Mutating a minibinder against ribonuclease VapC

The target is VapC, a bacterial ribonuclease. Its site combines helices, loops and a short stretch of strand, with acidic side chains lying among hydrophobic ones.

Target sequence: MVIDTMVFAYALLRVEDRYEQAIAALETVDKIVVPDSLFAELGNVIWQWIQFRQLPLQLGLDTLQDAEALVDVMIPSSQIRDAALRLAVEASHSFYDTLFVATAIQSDTQVLTYDQKLAAKFGDRIILLE

Starting binder, 75 residues: KKHNGIMTRREKRRLFLGIIKLLHNRAPGDNTPLVRELRDERRAFWRAARNGAPSADFNRIANRYDPAYDEAAAQ

Structure prediction before any mutation:
Amino acid sequence: MVIDTMVFAYALLRVEDRYEQAIAALETVDKIVVPDSLFAELGNVIWQWIQFRQLPLQLGLDTLQDAEALVDVMIPSSQIRDAALRLAVEASHSFYDTLFVATAIQSDTQVLTYDQKLAAKFGDRIILLE
Amino acid sequence: KKHNGIMTRREKRRLFLGIIKLLHNRAPGDNTPLVRELRDERRAFWRAARNGAPSADFNRIANRYDPAYDEAAAQ
């Protein structure tokens, strides 16, 4: 299973009511697969929460460490960048998001995400969380 | 029934997420000594897991918060 950035953020950094579902998802998947771009995106989410939600810096650093340790397979974005760019152009969608879809296609699996717009565009490659 | 002390990555993931669930269920300002110890075990978990002995430390903490968690730790 390819795991989207916000699933890690909700699971590891309790925000609203989504942490229970996000944790359950991480418990049930067989292998956690991600593009290497995940850590930059997660770092940016954590930075925003430090800035606007007063998240402690040490908790943010611990979360990045935990996310890295939870990943079973990391796909270098250099392996998937061309496929991801073609997907982004075809769907008029963010390249950062299509890196996850391209990772799922290469790994013959799906992306677990909260992103309804991504699910609408990539259908059978998406498991939508609510 | 006997566990040889070696855990799979998926078993380690489940134990780690168990620590996270215990922490998320505490009040945001909870700073009791037991919660601080749980935070310390969370931070150290993956380093201990790579060194081959994480289940004994986790079982000790989990039994403190959920006594029915792991009968094997009492053996």

Every structure and binding verdict here comes from computation, not experiment. Each mutant is compared with the parent, the best design so far, and all mutations are in the binder.

1. Arg10, in helix 1, forms a salt bridge with target Asp30 and a hydrogen bond to the Thr28 backbone. What does R10L do? Result: It is predicted to be harmless, and the parent stays. Leucine loses both links, but binder Arg14 gains a bond to the target's Glu27 backbone, which may compensate.

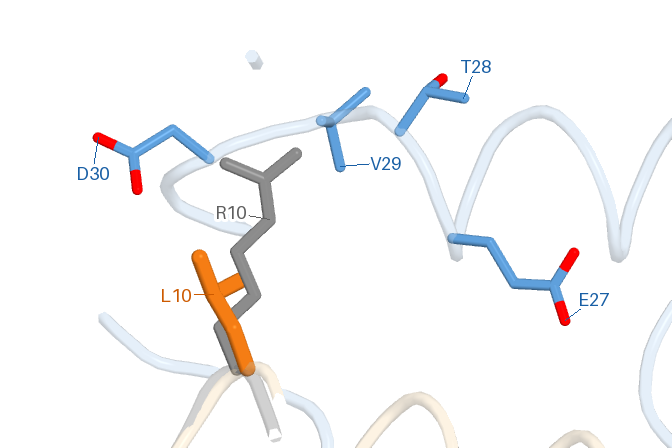
R10L near target Glu27, Thr28, Val29 and Asp30, with the old side chain gray, the new orange and target residues blue. Each close-up shows one of several predicted models, with close polar atoms joined by dashes; only those that persist from model to model count as bonds in the text.

2. His24, in helix 1, bonds to the target's Ala11 backbone and contacts its Leu13, Arg14 and Tyr19; Arg43, in helix 2, pairs with target Asp62. How does H24I with R43Y fare? Result: The pair is predicted to be harmful. Ile24 keeps the packing without the hydrogen bonds, and Tyr43 makes no lasting contact. Lost polar links may be responsible, but neither mutation is tested alone.

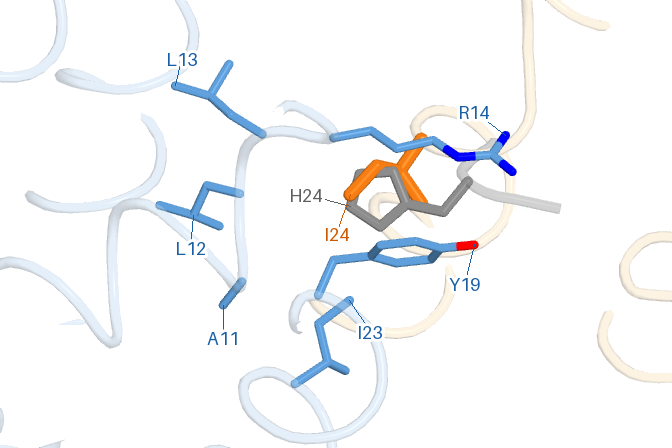
H24I beside target Ala11, Leu13, Arg14 and Tyr19.

3. Arg9, in helix 1, bonds to the backbone of target Ala69 and Val71 and pairs with Asp72. What follows from R9I? Result: The mutation is predicted to be harmless, though it is not kept. Isoleucine only grazes the target, while binder Phe16 and Leu17 gain packing that may offset the loss.

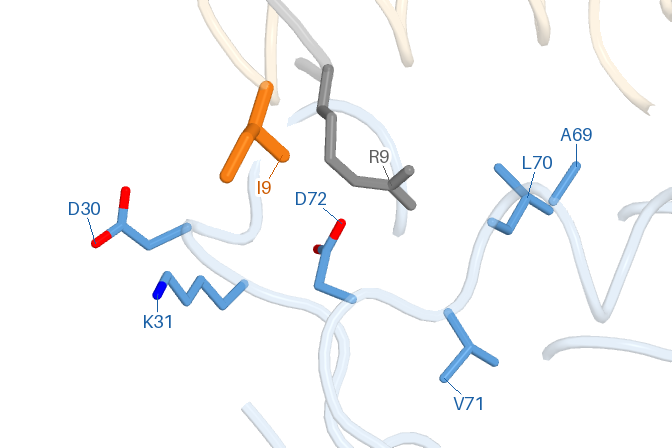
R9I near target Asp30, Lys31, Ala69, Val71 and Asp72.

4. Arg13, in helix 1, bonds to the backbone of target Leu26, Val29 and Asp30 and pairs with Asp72; Trp46, in helix 2, lies against target Asp66, Ala69 and Leu70. What about R13L with W46V? Result: Together they are predicted to be harmful. Leu13 hardly reaches the target, and Val46 retains only Ala69. Lost bonds, lost bulk or both could explain this.

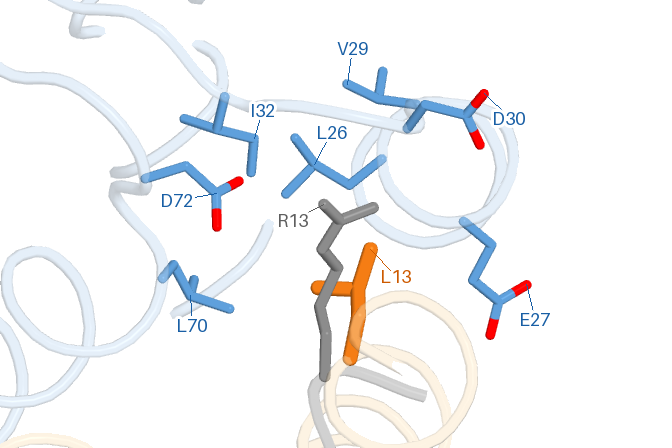
R13L among target Leu26, Val29, Asp30, Leu70 and Asp72.

5. Ala49, in helix 2, has no stable target contact. What does A49R do? Result: It is predicted to be helpful, and this mutant becomes the parent. Arg49 bonds to the backbone of target Ala69 and Val71 and forms a salt bridge with Asp72. A long, positive side chain probably suits this cluster of carbonyl and carboxylate oxygens.

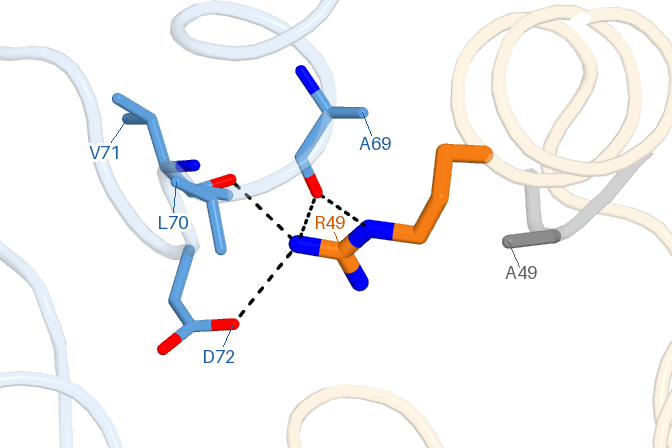
A49R near target Ala69, Val71 and Asp72, with the old binder overlaid on the new pose.

6. Arg49 now engages target Ala69, Val71 and Asp72. How does R49L compare? Result: Leucine is predicted to be very harmful. It merely brushes Ala69, and its inability to supply side-chain hydrogen bonds or charge is the likely cause.

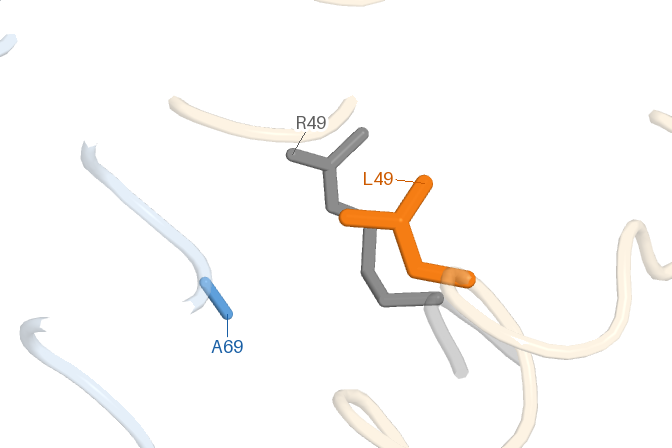
R49L beside target Ala69, with the old binder overlaid on the new pose.

7. Lys21, in helix 1, touches target Ile23 and pairs with Glu27; Arg42, in helix 2, bridges target Asp62 and Asp66. What happens with K21R and R42K? Result: The exchange is predicted to be harmful. Arg21 preserves the old contacts, whereas Lys42 pairs only with Asp66, and binder Trp46 shifts toward target Glu68. This hints at position 42 without isolating it.

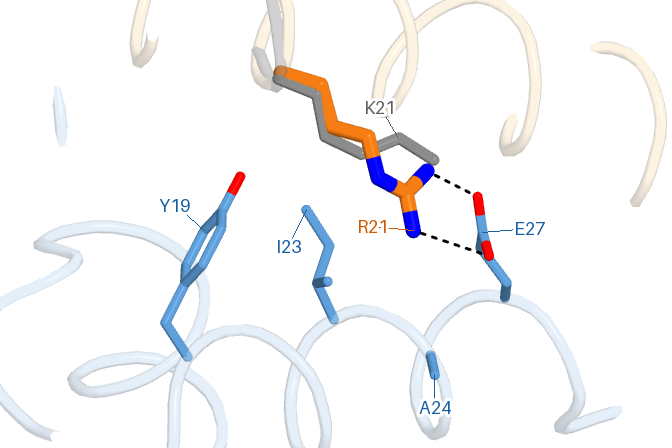
K21R near target Tyr19, Ile23 and Glu27.

8. With Arg42 still spanning target Asp62 and Asp66, what does R42H do alone? Result: This mutation is predicted to be very harmful. One hydrogen bond to Asp66 replaces the salt bridges, and binder Lys21 loses its pairing with target Glu27. Shorter and mostly neutral, histidine seems poorly matched to this acidic patch.

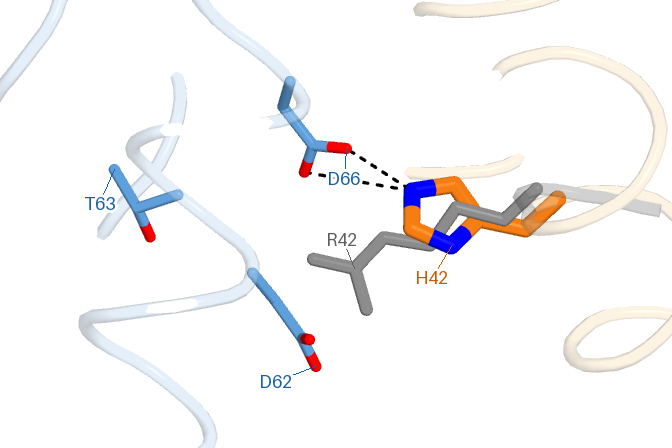
R42H facing target Asp62, Thr63 and Asp66.

9. In this parent, Arg10 only skims target Val29 and Asp30, and Asp57, in helix 3, makes no lasting contact. How does R10L with D57V fare? Result: The combination is predicted to be helpful, and both mutations carry forward. Neither new side chain makes firm contact. Binder Arg14 bonds to the target's Glu27 backbone, but did so without benefit in mutant 1, so the contacts leave the gain unexplained.

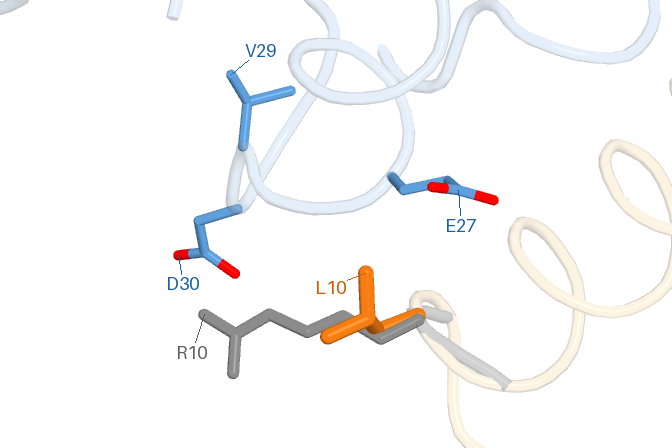
R10L near target Glu27, Val29 and Asp30.

10. Arg9 now pairs with target Asp72 beside the like-charged Lys31; Trp46 rests on target Asp62, Gln65 and Asp66, bonding to the last. What comes of R9W with W46K? Result: They are predicted to be very harmful. Trp9 hydrogen-bonds to Asp72 and Lys46 pairs with Asp66, but binder Phe45 and Arg50 lose contacts. Removing the broad ring at 46 may unsettle helix 2, though Trp9 could also contribute.

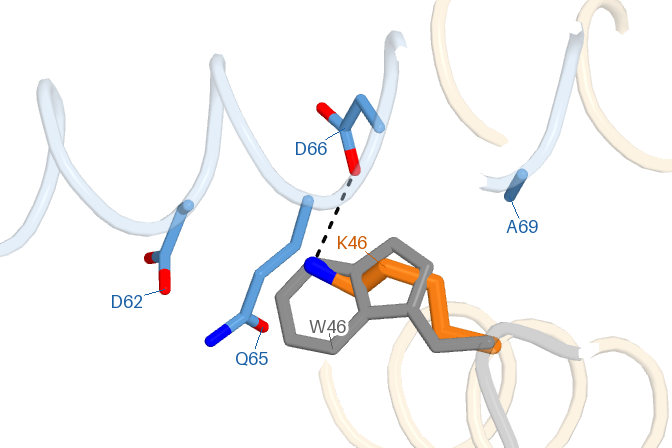
W46K against target Asp62, Gln65, Asp66 and Ala69.

11. Asn25, in helix 1, lightly touches target Arg14, and Phe45, in helix 2, leans on target Ala69. What do N25Q and F45Y do? Result: The pair is predicted to be harmless, and the parent is retained. Contacts are unchanged, as seems reasonable when amide replaces amide and ring replaces ring.

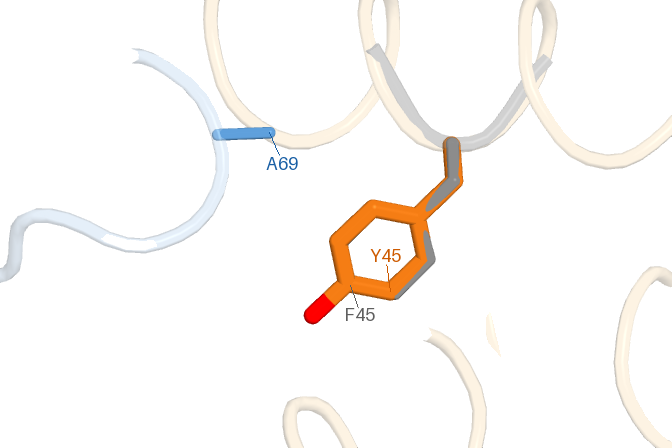
F45Y beside target Ala69.

12. Arg9 and Arg49 both pair with target Asp72, and Arg49 also bonds to the target's Ala69 and Val71 backbone. What about R9N with R49K? Result: These mutations are predicted to be harmless, but are not adopted. Asn9 scarcely reaches Asp72, while Lys49 reproduces arginine's contacts, suggesting that either positive side chain serves at 49.

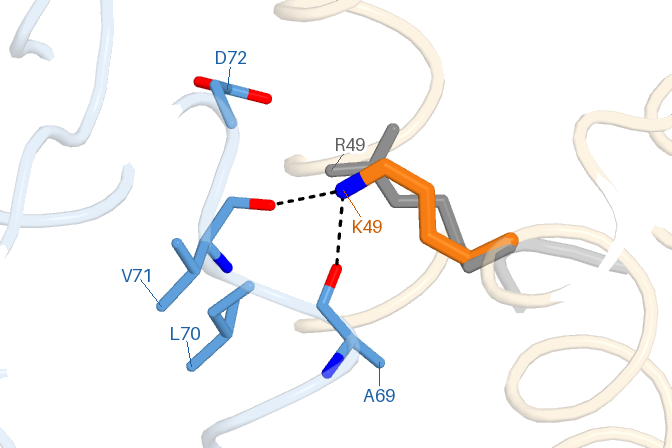
R49K near target Ala69, Val71 and Asp72.

13. Lys21 meets target Ile23 and Glu27, and Phe45 meets target Ala69. How does K21L with F45I compare? Result: The double change is predicted to be harmful. Leu21 trades its contacts for packing against target Tyr19, and Ile45 loses touch with the target. Either the missing salt bridge or the missing ring could matter.

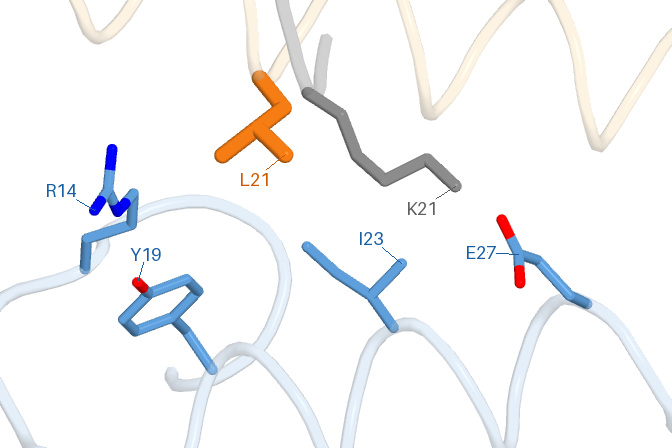
K21L near target Arg14, Tyr19, Ile23 and Glu27.

14. Arg49 donates hydrogen bonds to the target backbone and pairs with its Asp72. What does R49E do? Result: Reversing the charge is predicted to be harmful. Glu49 keeps only the packing against target Ala69, consistent with a preference for a positive donor. The contacts do not explain why leucine cost more in an earlier parent.

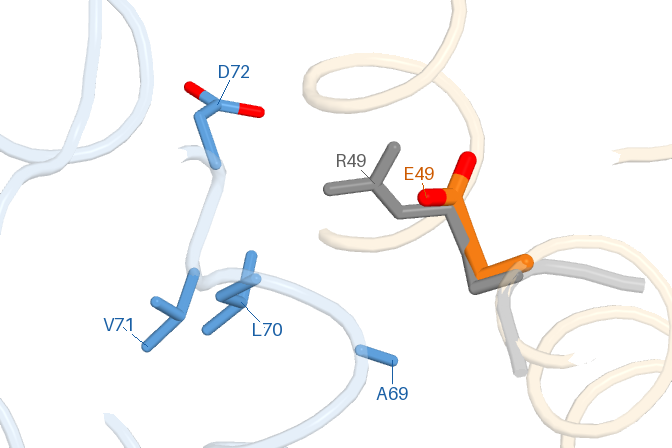
R49E near target Ala69, Val71 and Asp72.

15. Glu41, in helix 2, has no persistent target contact. What follows from E41L? Result: It is predicted to be helpful and joins the parent. Leu41 also makes no lasting contact, so the interface offers no explanation. Leucine might stabilize the helix, or removing a negative charge might suit the acidic site.

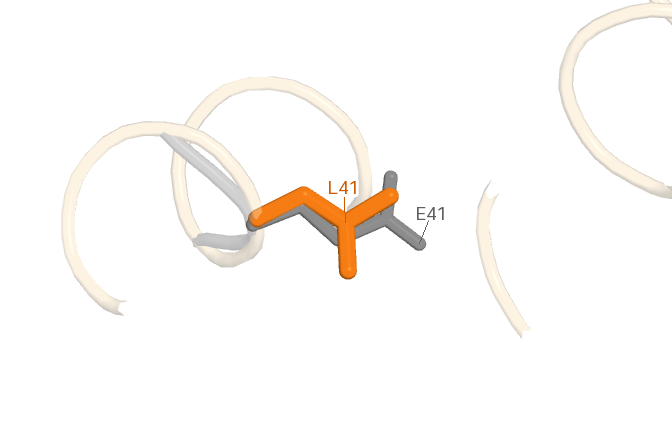
E41L, with no target residue close enough to draw.

16. Leu17, in helix 1, nestles against target Leu26, Glu27 and Leu70; Trp46 covers target Asp62, Gln65 and Asp66. What happens with L17N and W46Q? Result: This pairing is predicted to be very harmful. Asn17 touches target Ile23 and Glu27 but neither leucine, and Gln46 keeps the Asp66 hydrogen bond while packing only against Gln65. Reduced nonpolar packing is a plausible cause, with each mutation's share unknown.

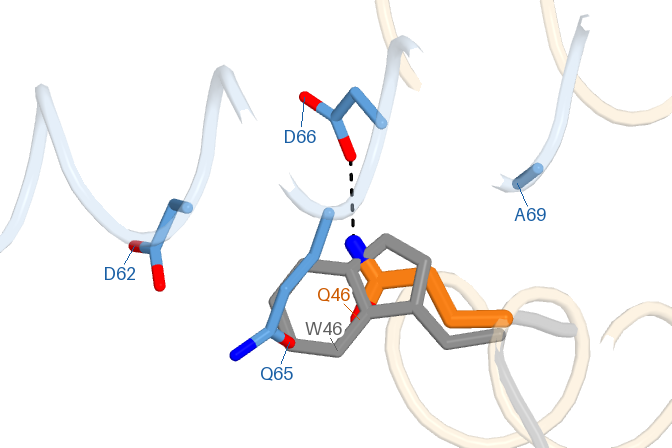
W46Q against target Asp62, Gln65, Asp66 and Ala69.

The best design is mutant 15, which carries R10L, E41L, A49R and D57V. It is predicted to be far better than the start, with a confidently modelled interface.

Final sequence: KKHNGIMTRLEKRRLFLGIIKLLHNRAPGDNTPLVRELRDLRRAFWRARRNGAPSAVFNRIANRYDPAYDEAAAQ

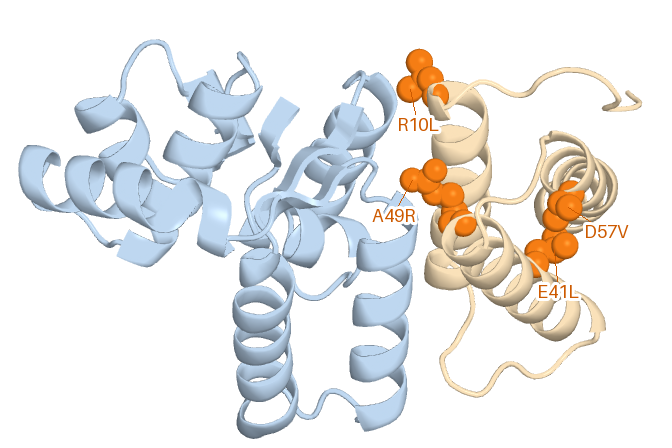
The final complex, with the target pale blue, the binder pale orange and side chains that differ from the start as orange spheres.

Against this target, the predictions favor two helices presenting positive side chains around a nonpolar center. The clearest preferences are arginine at 42, facing target Asp62 and Asp66, and arginine or lysine at 49, reaching target Asp72 and the neighboring backbone. Paired mutations suggest, less firmly, keeping binder Arg13 and His24 for backbone hydrogen bonds, a positive residue at 21 for target Glu27, and binder Leu17, Trp46 and an aromatic ring at 45 for packing. Positions 9 and 10 tolerate losing arginine. Away from the interface, the predictions favor leucine at 41 and, alongside Leu10, valine at 57. They disfavor leucine or glutamate at 49, histidine at 42, and every tested combination that removes Trp46.